# Fitting a helical minibinder to a DUF1349 protein

A surface that mixes hydrocarbon with charge poses a double problem: a partner must cover the nonpolar groups closely without stranding charged ones away from water. The target here, a DUF1349 domain-containing protein from Gammaproteobacteria, offered such a site, with aromatic and aliphatic side chains on strands and loops lying near acidic and basic ones.

Target sequence: MINNLDNWTIQNENPEHWSFKNEVLTMQVQEGNIFGAGANDVKNIFIYPVDKPEYSAEVTINLDPNLSFEQAGLGIYWDNDNYIKISKEMFMGARSLVFVVEQNGQPDIKHRLLFGESTVSVKLERSDTKVRAYYRTQDNDTWQSIISTAALSGHEQGVMLYTFSGRIIVPNFAEFSEFELTDLN

Starting binder, 67 residues: MSFLSDDETNKFIDDLLEIVDEIFEPIFDKISEEAEKEGNEEAQFKPMAFFQGQYFKIRKALRKLKR

This is the structural model for those sequences.
């Protein structure tokens, strides 16, 4: 659970567009991008450092994305050109869960699952060589597998929570709650 | 001597951003249409990644010119 922000760092902070109350992190979605080589204009990337090779990270995301590529997500973050993420996103004309691996600035969309509900729980499970993604709905307490991929090499900074959109017309807000990091060793 | 005020410059850039959106939306719509065909969704992930990347690059470049 996100009990406080003491362990989090905030990359590219815009303090007018986030708040933390009652164990809920709220971020206003801003125009920006992490997708692709040299993309570095996402504001308010919250990073939880992890110094262990095997762990799981889970979070509950509330967002109704309406604009193309508008999203909120959970990721494992090496840097802006190297990450693995699962997002709740407006993608290909429909509300979706989208799994992306970007390696050396080359983004690779690995999977899309249609998902229209406002709230979803997502989990990334990090083993030494792999990352596995799961989701859970509010009415089913069983984690459902989405996909797995190879972990990236290099200096892993930790787990990220983030939002962005391709454009902004009307303010939209993502809520992150029930964050939990579990050591798997 | 400035050719445009800050307000005039920002309006011009907003108009360009709107044109960029108008150019890219049919491309994204076509990719989405192709993805709805049975068995064809994953084939659209690479085209989507390419055009999404170019769209974001162009919008970022234009946004940086605003005053």
């Amino acid at each position: 659970m996100i009990n406080n922000l003491d362990n989090w760092t905030i990359q590219n902070e815009n303090p007018e567009h986030w708040s933390f109350k009652n164990e809920v992190l709220t971020m206003q979605v801003q125009e920006g991008n992490i997708f692709g080589a040299g993309a570095n204009d996402v504001k308010n990337i919250f990073i939880y450092p992890v110094d262990k090779p095997e762990y799981s990270a889970e979070v509950t995301i509330n967002l109704d994305p309406n604009l193309s590529f508008e999203q909120a997500g959970l990721g494992i973050y090496w840097d802006n050109d190297n990450y693995i993420k699962i997002s709740k996103e407006m993608f290909m004309g429909a509300r979706s869960l989208v799994f992306v691996v970007e390696q050396n600035g080359q983004p690779d969309i690995k999977h899309r699952l249609l998902f229209g509900e406002s709230t979803v729980s997502v989990k990334l499970e990090r083993s030494d060589t792999k990352v596995r993604a799961y989701y859970r709905t509010q009415d089913n307490d069983t984690w459902q597998s989405i996909i797995s991929t190879a972990a990236l090499s290099g200096h892993e900074q930790g787990v990220m929570l983030y939002t962005f959109s391709g454009r902004i017309i009307v303010p939209n807000f993502a809520e992150f709650s029930e964050f939990e990091l579990t050591d798997l060793n | 001597m400035s050719f445009l005020s800050d307000d005039e410059t920002n309006k011009f850039i907003d108009d360009l951003l709107e044109i960029v959106d108008e150019i890219f939306e049919p491309i994204f719509d076509k990719i989405s249409e192709e993805a709805e065909k049975e068995g064809n969704e994953e084939a659209q992930f690479k085209p989507m990644a390419f055009f999404q990347g170019q769209y974001f690059k162009i919008r970022k470049a234009l946004r940086k010119l605003k005053r």

All structures and changes in binding described here were computed, and none was measured. The binder met the target with two helices. Each variant was built from, and compared with, the reference, meaning the best design up to that point. Its mutations, always in the binder, were carried forward only if it became the new reference.

## 1. p.Asp21Val + p.Gly53Ile

Asp21, in helix 1, formed a salt bridge with target Arg167, while Gly53, in helix 2, grazed target Phe35. With both mutations introduced, binding was predicted to stay about the same. Ile53 packed against target Phe35 and Pro107, but the binder shifted, losing contacts elsewhere. Val21 could not keep the bridge, which passed to binder Glu18. Gains and losses may have cancelled.

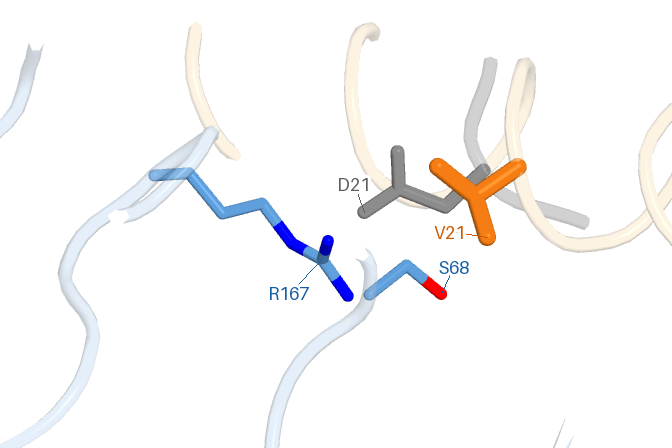
Close-up of p.Asp21Val near target Ser68 and Arg167, with the old binder laid onto the new pose (old side chain gray, new one orange, target residues blue). Throughout, dashed lines are the polar contacts of just the one model drawn; the text goes by what most predictions agree on, which may be fewer bonds.

## 2. p.Phe28Ile + p.Phe56Ile

Both rings touched target Phe69, Phe28 from helix 1 and Phe56 from helix 2; the latter also met target Asn33, Phe164 and Gly166. Modelled binding fell sharply. Ile28 still reached Phe69, but Ile56 lost both aromatic partners. Branched side chains may have fitted poorly where flat rings had lain, though neither mutation was tested alone.

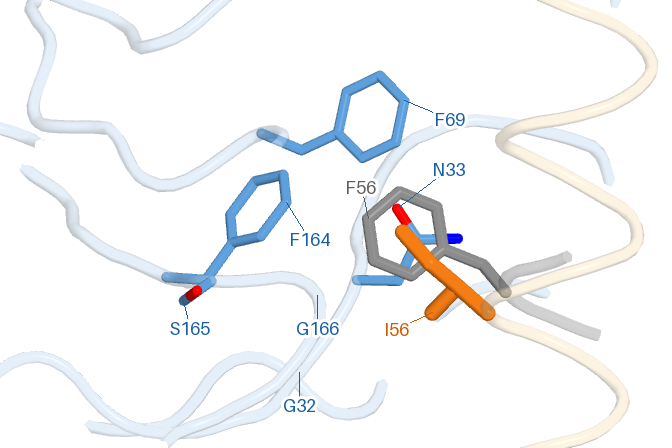
Close-up of p.Phe56Ile with target Asn33, Phe69, Phe164 and Gly166.

## 3. p.Arg59Ile + p.Lys60Arg

In helix 2, Arg59 paired with target Glu31 and hydrogen-bonded to the target's Gly166 backbone; Lys60 engaged target Asn40 and Asp41. Per the model, affinity probably did not change. Ile59 made neither polar bond, while Arg60 lay against target Ala39 and Asp41. Arg59 thus seemed dispensable here, perhaps because binder Arg63 also paired with Glu31.

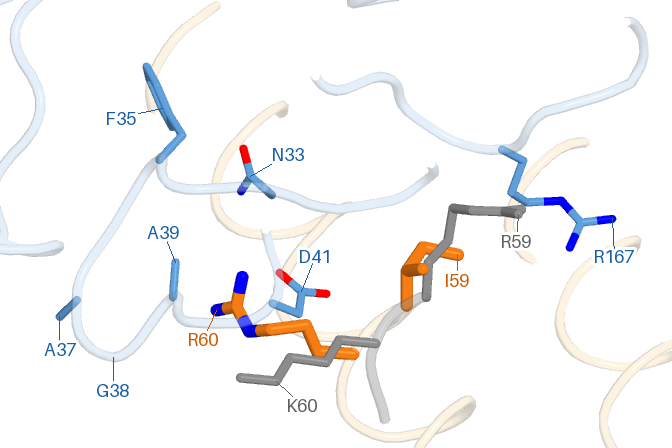
Close-up of p.Arg59Ile + p.Lys60Arg with target Ala39, Asp41 and Arg167.

## 4. p.Phe28Gly + p.Arg63Phe

Phe28 rested on target Phe69, and Arg63, late in helix 2, bridged target Glu31 and Asp41. The calculation suggested much poorer binding. No reliable pose emerged, so new contacts could not be assigned. Removing an aromatic contact, placing flexible glycine in a helix and withdrawing charge from an acidic patch could each have contributed.

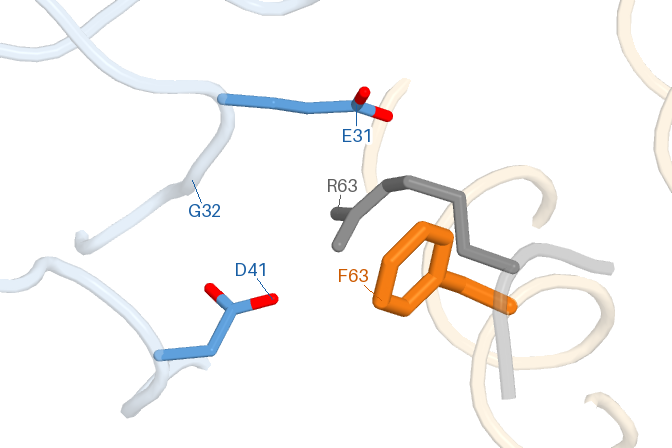
Close-up of p.Arg63Phe with target Glu31, Gly32 and Asp41.

## 5. p.Leu17Lys + p.Gly53Ala

Leu17, in helix 1, had no lasting target contact, and Gly53 only brushed target Phe35. The pair probably improved binding, according to the prediction, and became the reference. Lys17 formed a salt bridge with target Glu31, Ala53 set its methyl group against Phe35, and binder Lys60 reached the target's Gly38 backbone. Alanine also favors helices more than glycine does, but the credit could not be divided.

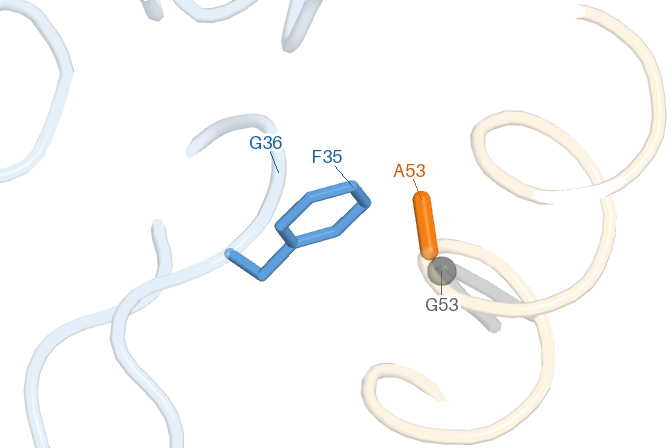
Close-up of p.Gly53Ala with target Phe35 and Gly36.

## 6. p.Asp21Trp + p.Phe45Ile

Asp21 paired with target Arg167; Phe45, in helix 2, spanned target Met92 and the strand from Ile109 to Arg112. Once these mutations were introduced, binding was expected to weaken. Trp21 lay against target Ser68 and Arg167 without a salt bridge, and Ile45 retained only Met92 and Ile109. Poorer coverage of the strand was a plausible cause.

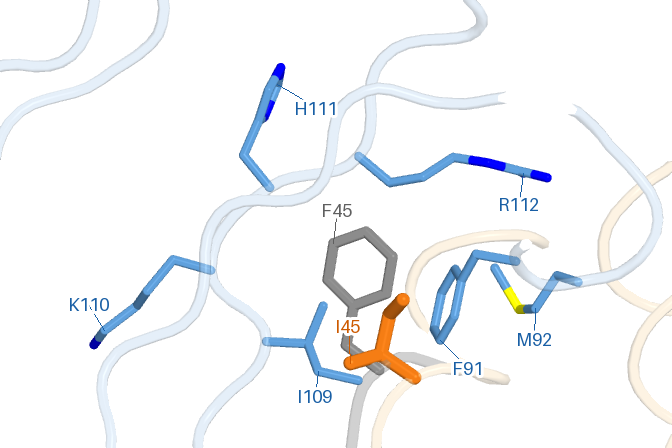
Close-up of p.Phe45Ile with target Met92 and Ile109 through Arg112.

## 7. p.Phe56Tyr + p.Arg59Asn

Phe56 sat among target Asn33, Phe69, Phe164 and Gly166, and Arg59 bonded to target Glu31 and Gly166. Predicted binding dropped far below the reference. Tyr56 kept the ring's contacts and added target Ser165, whereas Asn59 scarcely reached Gly166. Since variant 3 had tolerated losing Arg59, an awkwardly placed hydroxyl was one suspect, and asparagine's low helix propensity another.

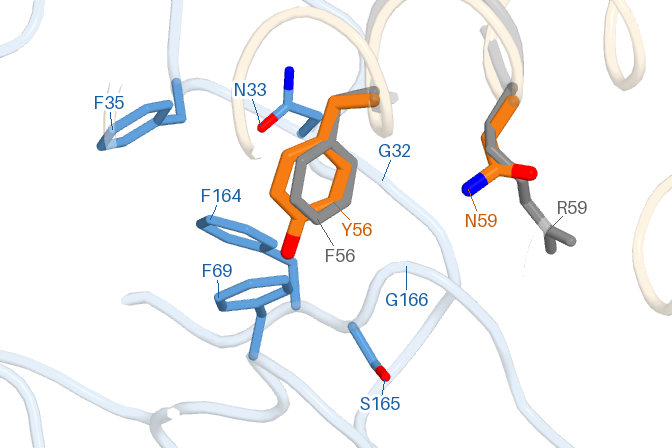
Close-up of p.Phe56Tyr + p.Arg59Asn with target Asn33, Phe69 and Phe164 through Gly166.

## 8. p.Glu25His + p.Ala49Met

Glu25, in helix 1, skimmed target Arg167, and Ala49, in helix 2, fitted against target Phe35 and Ile109. The model indicated a probable decline in affinity. His25 hydrogen-bonded to Arg167 and Met49 extended to target Asp108, but binder Phe45 left target Lys110 and His111. The longer methionine may have propped the helix away from the strand.

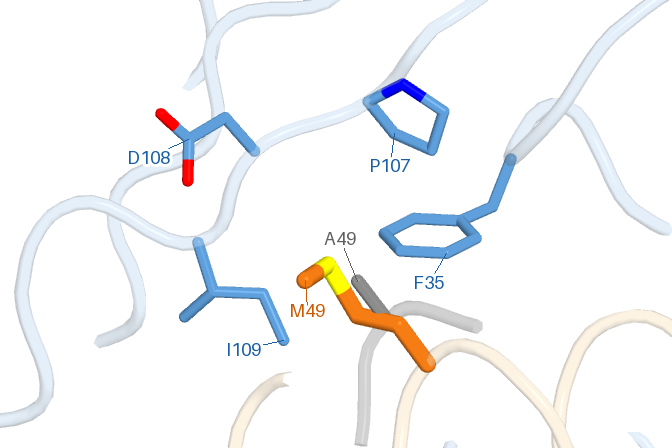
Close-up of p.Ala49Met with target Phe35 and Pro107 through Ile109.

## 9. p.Phe45Tyr + p.Ala49Ile

Phe45 covered target Met92 and Ile109 through Arg112; one turn along, Ala49 touched target Phe35 and Ile109. Evaluation of the model suggested poorer binding. Ile49 added target Pro107, yet Tyr45 kept only Met92 and Ile109, and binder Met48 and Ala53 lost packing. Extra bulk again seemed to unseat neighboring residues.

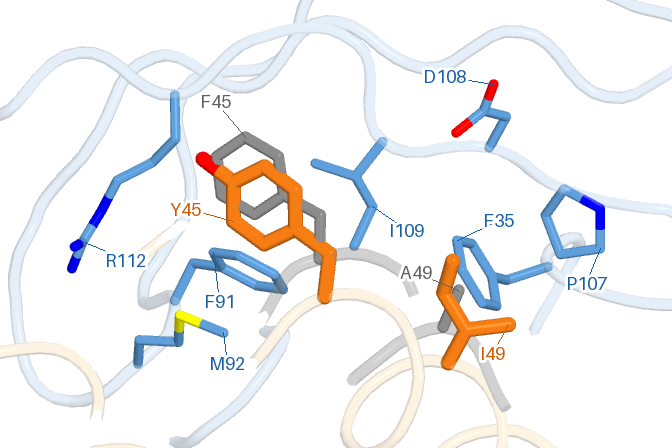
Close-up of p.Phe45Tyr + p.Ala49Ile with target Phe35, Met92, Pro107, Ile109 and Arg112.

## 10. p.Asp6Pro + p.Ser32Ala

Asp6, early in helix 1, made no persistent target contact, while Ser32 leaned on target Met92. These mutations probably made no difference to computed binding. Pro6 stayed clear of the target and Ala32 still touched Met92, although binder Ala35 no longer did. That contact apparently had no need of a hydroxyl.

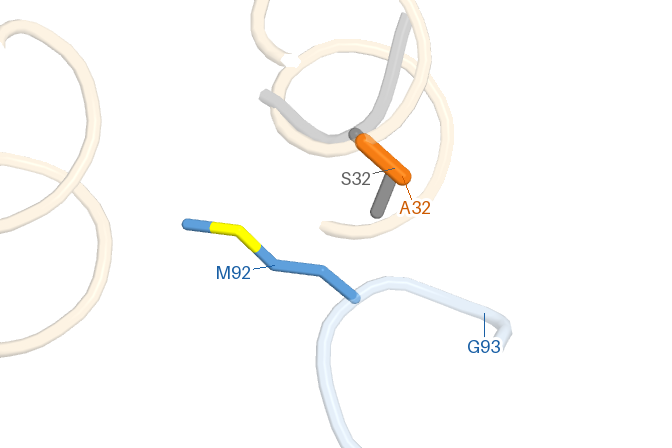
Close-up of p.Ser32Ala with target Met92 and Gly93.

## 11. p.Phe45Ser + p.Lys60Asp

Phe45 lay across target Met92 and the Ile109 strand; Lys60 met the target's Gly38 backbone and Asp41. With the two mutations in place, binding was predicted to weaken. Ser45 made just a glancing contact with Ile109, and Asp60 hydrogen-bonded to target Asn33. Lost nonpolar packing was a likely cost, possibly compounded by negative charge near Asp41.

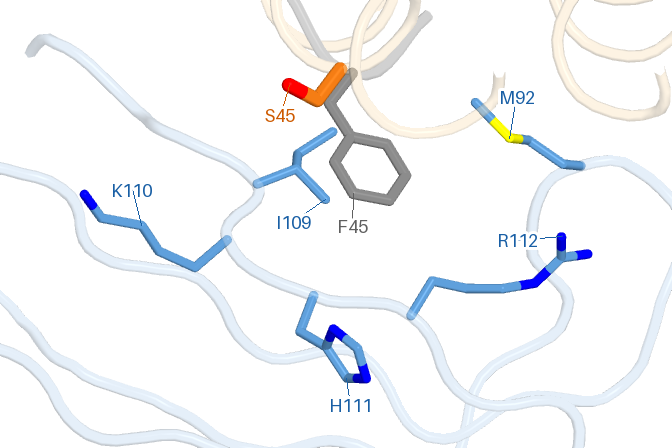
Close-up of p.Phe45Ser with target Met92 and Ile109 through Arg112.

## 12. p.Gln44Val + p.Gln52Met

In helix 2, Gln44 hardly reached target Met92, while Gln52 packed against target Phe35 and Phe69. Modelled binding moved neither up nor down. Val44 settled on Met92 and Met52 added target Phe91, but binder Ala35 lost Met92 and binder Met48 lost Phe69. Flexible methionine seemed an acceptable substitute for glutamine, redistributing the packing without net gain.

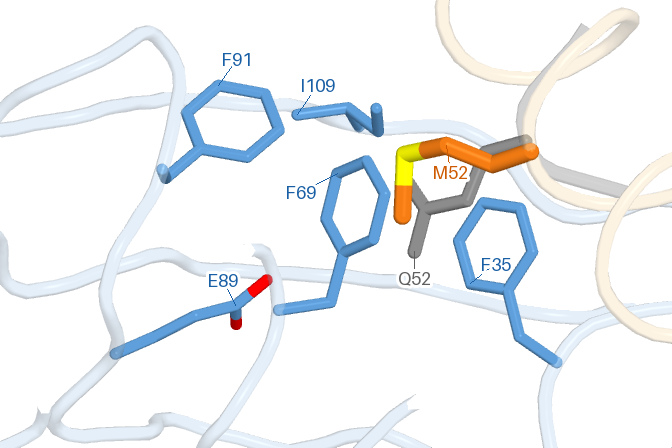
Close-up of p.Gln52Met with target Phe35, Phe69 and Phe91.

## 13. p.Phe56Glu + p.Arg59Glu

Phe56 adjoined target Phe69, Phe164 and nearby loops, and Arg59 paired with target Glu31. Per the model, affinity probably fell steeply, and the binder could not be placed with confidence. Two new carboxylates near target Glu31 and Asp41 would plausibly be repelled, and partly burying Glu56 would carry a desolvation cost.

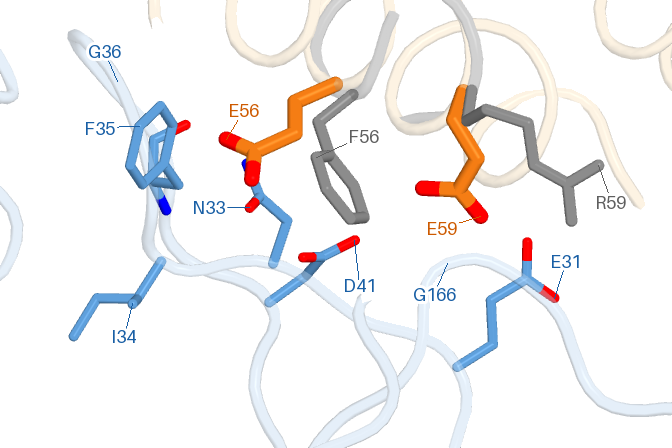
Close-up of p.Phe56Glu + p.Arg59Glu near target Glu31, Asn33, Asp41 and Gly166, with the variant laid onto the earlier design's pose.

## 14. p.Asp21Glu + p.Ser32Glu

Along helix 1, Asp21 bridged to target Arg167 and Ser32 touched target Met92. The computation suggested far poorer binding. Glu21 had no stable partner, Glu32 only grazed Met92, and binder Lys17 lost its bridge to target Glu31. The longer acidic side chains may have displaced helix 1, with Glu32 ill suited to a nonpolar neighbor.

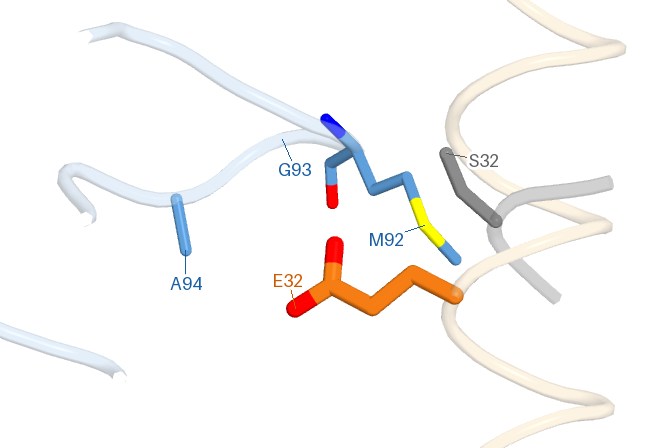
Close-up of p.Ser32Glu with target Met92, Gly93 and Ala94.

## 15. p.Glu41Tyr + p.Phe45Thr

Glu41, early in helix 2, paired with target Arg112, at the end of the stretch covered by Phe45. The mutations probably impaired modelled binding severely. Tyr41 packed on target Met92 and Arg112 but offered no countercharge, and Thr45 touched only target Ile109. Losing the ion pair and the ring together probably loosened this end of the interface.

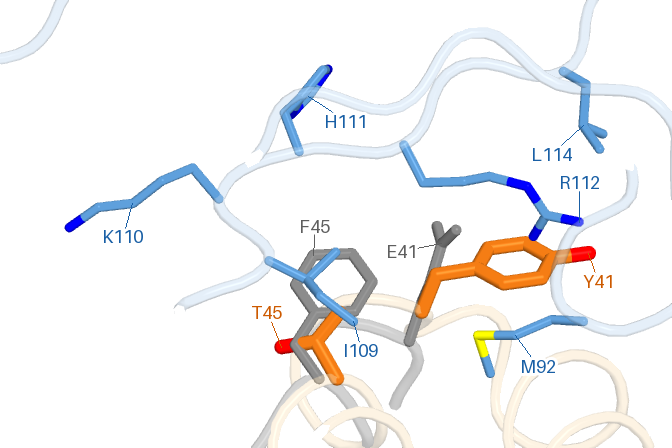
Close-up of p.Glu41Tyr + p.Phe45Thr with target Met92 and Ile109 through Arg112.

## 16. p.Asp21Glu + p.Gln52Phe

Asp21 engaged target Arg167, and Gln52 met target Phe35 and Phe69. If both were replaced, binding was expected to weaken greatly. Glu21 kept the salt bridge, and Phe52 added target Phe91, Met92 and Ile109. However, binder Ser32 and Ala35 left Met92, and binder Lys17 parted from target Glu31. The rigid ring may have crowded the interface, although Glu21 had also accompanied the Lys17 loss in variant 14.

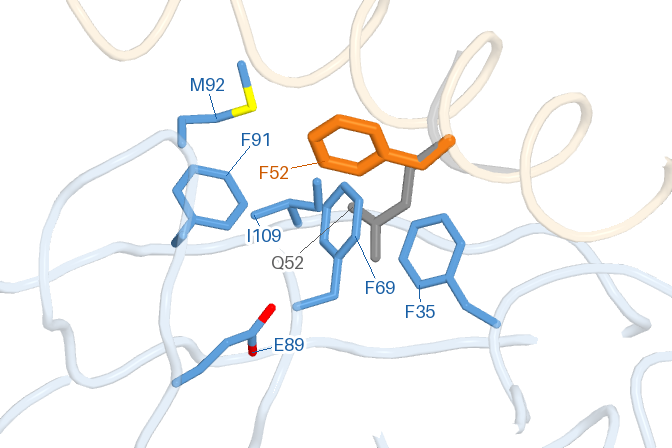
Close-up of p.Gln52Phe with target Phe35, Phe69, Phe91, Met92 and Ile109.

## 17. p.Phe45Arg + p.Gln52Arg

Phe45 packed on target Met92 and the Ile109 strand, and Gln52 on target Phe35 and Phe69. Computed binding moved downward. Arg45 hydrogen-bonded to the target's Lys110 backbone and Arg52 paired with target Glu89, but Arg45 missed Met92 and binder Glu41 lost target Arg112. The new polar bonds presumably could not repay placing charges among nonpolar groups.

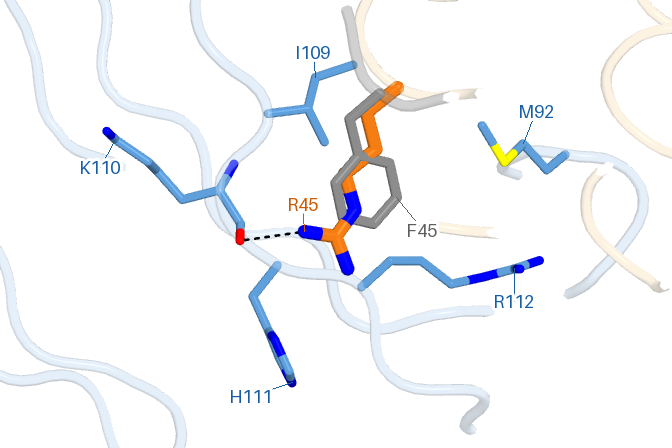
Close-up of p.Phe45Arg with target Met92 and Ile109 through Arg112.

## 18. p.Phe56Gly + p.Lys60Ser

Phe56 contacted target Asn33, Phe69, Phe164 and Gly166, while Lys60 met target Gly38 and Asp41. Per the model, the pair probably raised affinity, and it became the reference. Gly56 barely brushed Asn33, Ser60 hydrogen-bonded to Asp41, and binder Tyr55 gained Gly166. The contacts did not readily explain the gain. Removing the side chain may have let the helix settle in a way that isoleucine, tyrosine and glutamate could not.

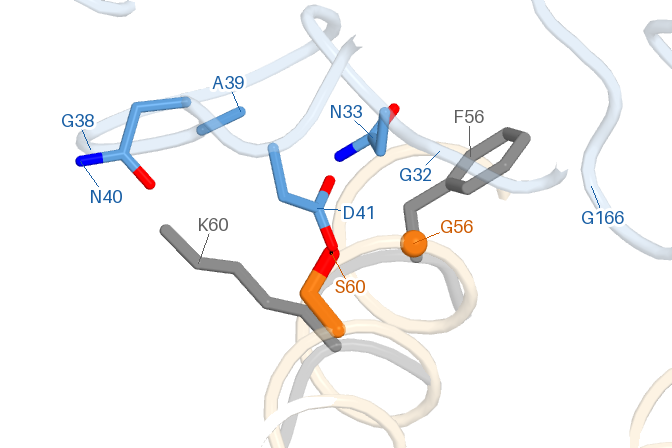
Close-up of p.Phe56Gly + p.Lys60Ser with target Asn33, Gly38, Asp41 and Gly166.

## What the predictions favored

Variant 18 was the best design overall, carrying p.Leu17Lys + p.Gly53Ala + p.Phe56Gly + p.Lys60Ser. It was predicted to bind better than the starting design, with a confidently modelled interface.

Final sequence: MSFLSDDETNKFIDDLKEIVDEIFEPIFDKISEEAEKEGNEEAQFKPMAFFQAQYGKIRSALRKLKR

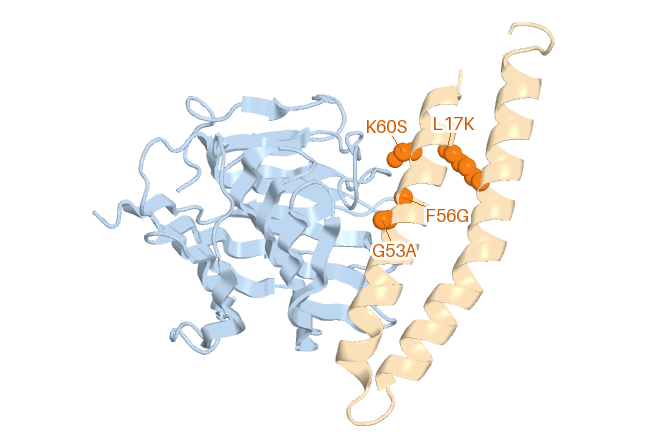
The whole final complex, with the target pale blue, the binder pale orange and side chains that differ from the start shown as orange spheres.

Because mutations came in pairs, preferences at single positions remained inferences. The predictions favored close packing over the target's Phe35, Phe69, Phe91, Met92 and Ile109, supplied by binder Phe28, Phe45, Met48 and Tyr55. Every variant that replaced Phe28 or Phe45 fared worse. Small residues suited binder positions 32, 49 and 53, and position 52 accepted glutamine or methionine. Phe56, despite its broad contacts, could give way to glycine when accompanied by Ser60.

Around this core, the favored design matched charges: binder Lys17, Arg59 and Arg63 faced target Glu31, binder Ser60 and Arg63 met target Asp41, binder Asp21 and Glu25 paired with target Arg167, and binder Glu41 with target Arg112. Of these, Asp21 and Arg59 could each be lost in one pairing without predicted cost.

The predictions argued against added bulk at binder position 49, phenylalanine or arginine at 52, glutamate at 21 or 32, and acidic side chains facing the target's Glu31 and Asp41. They gave little reward to extra contacts won at the expense of a neighbor's fit.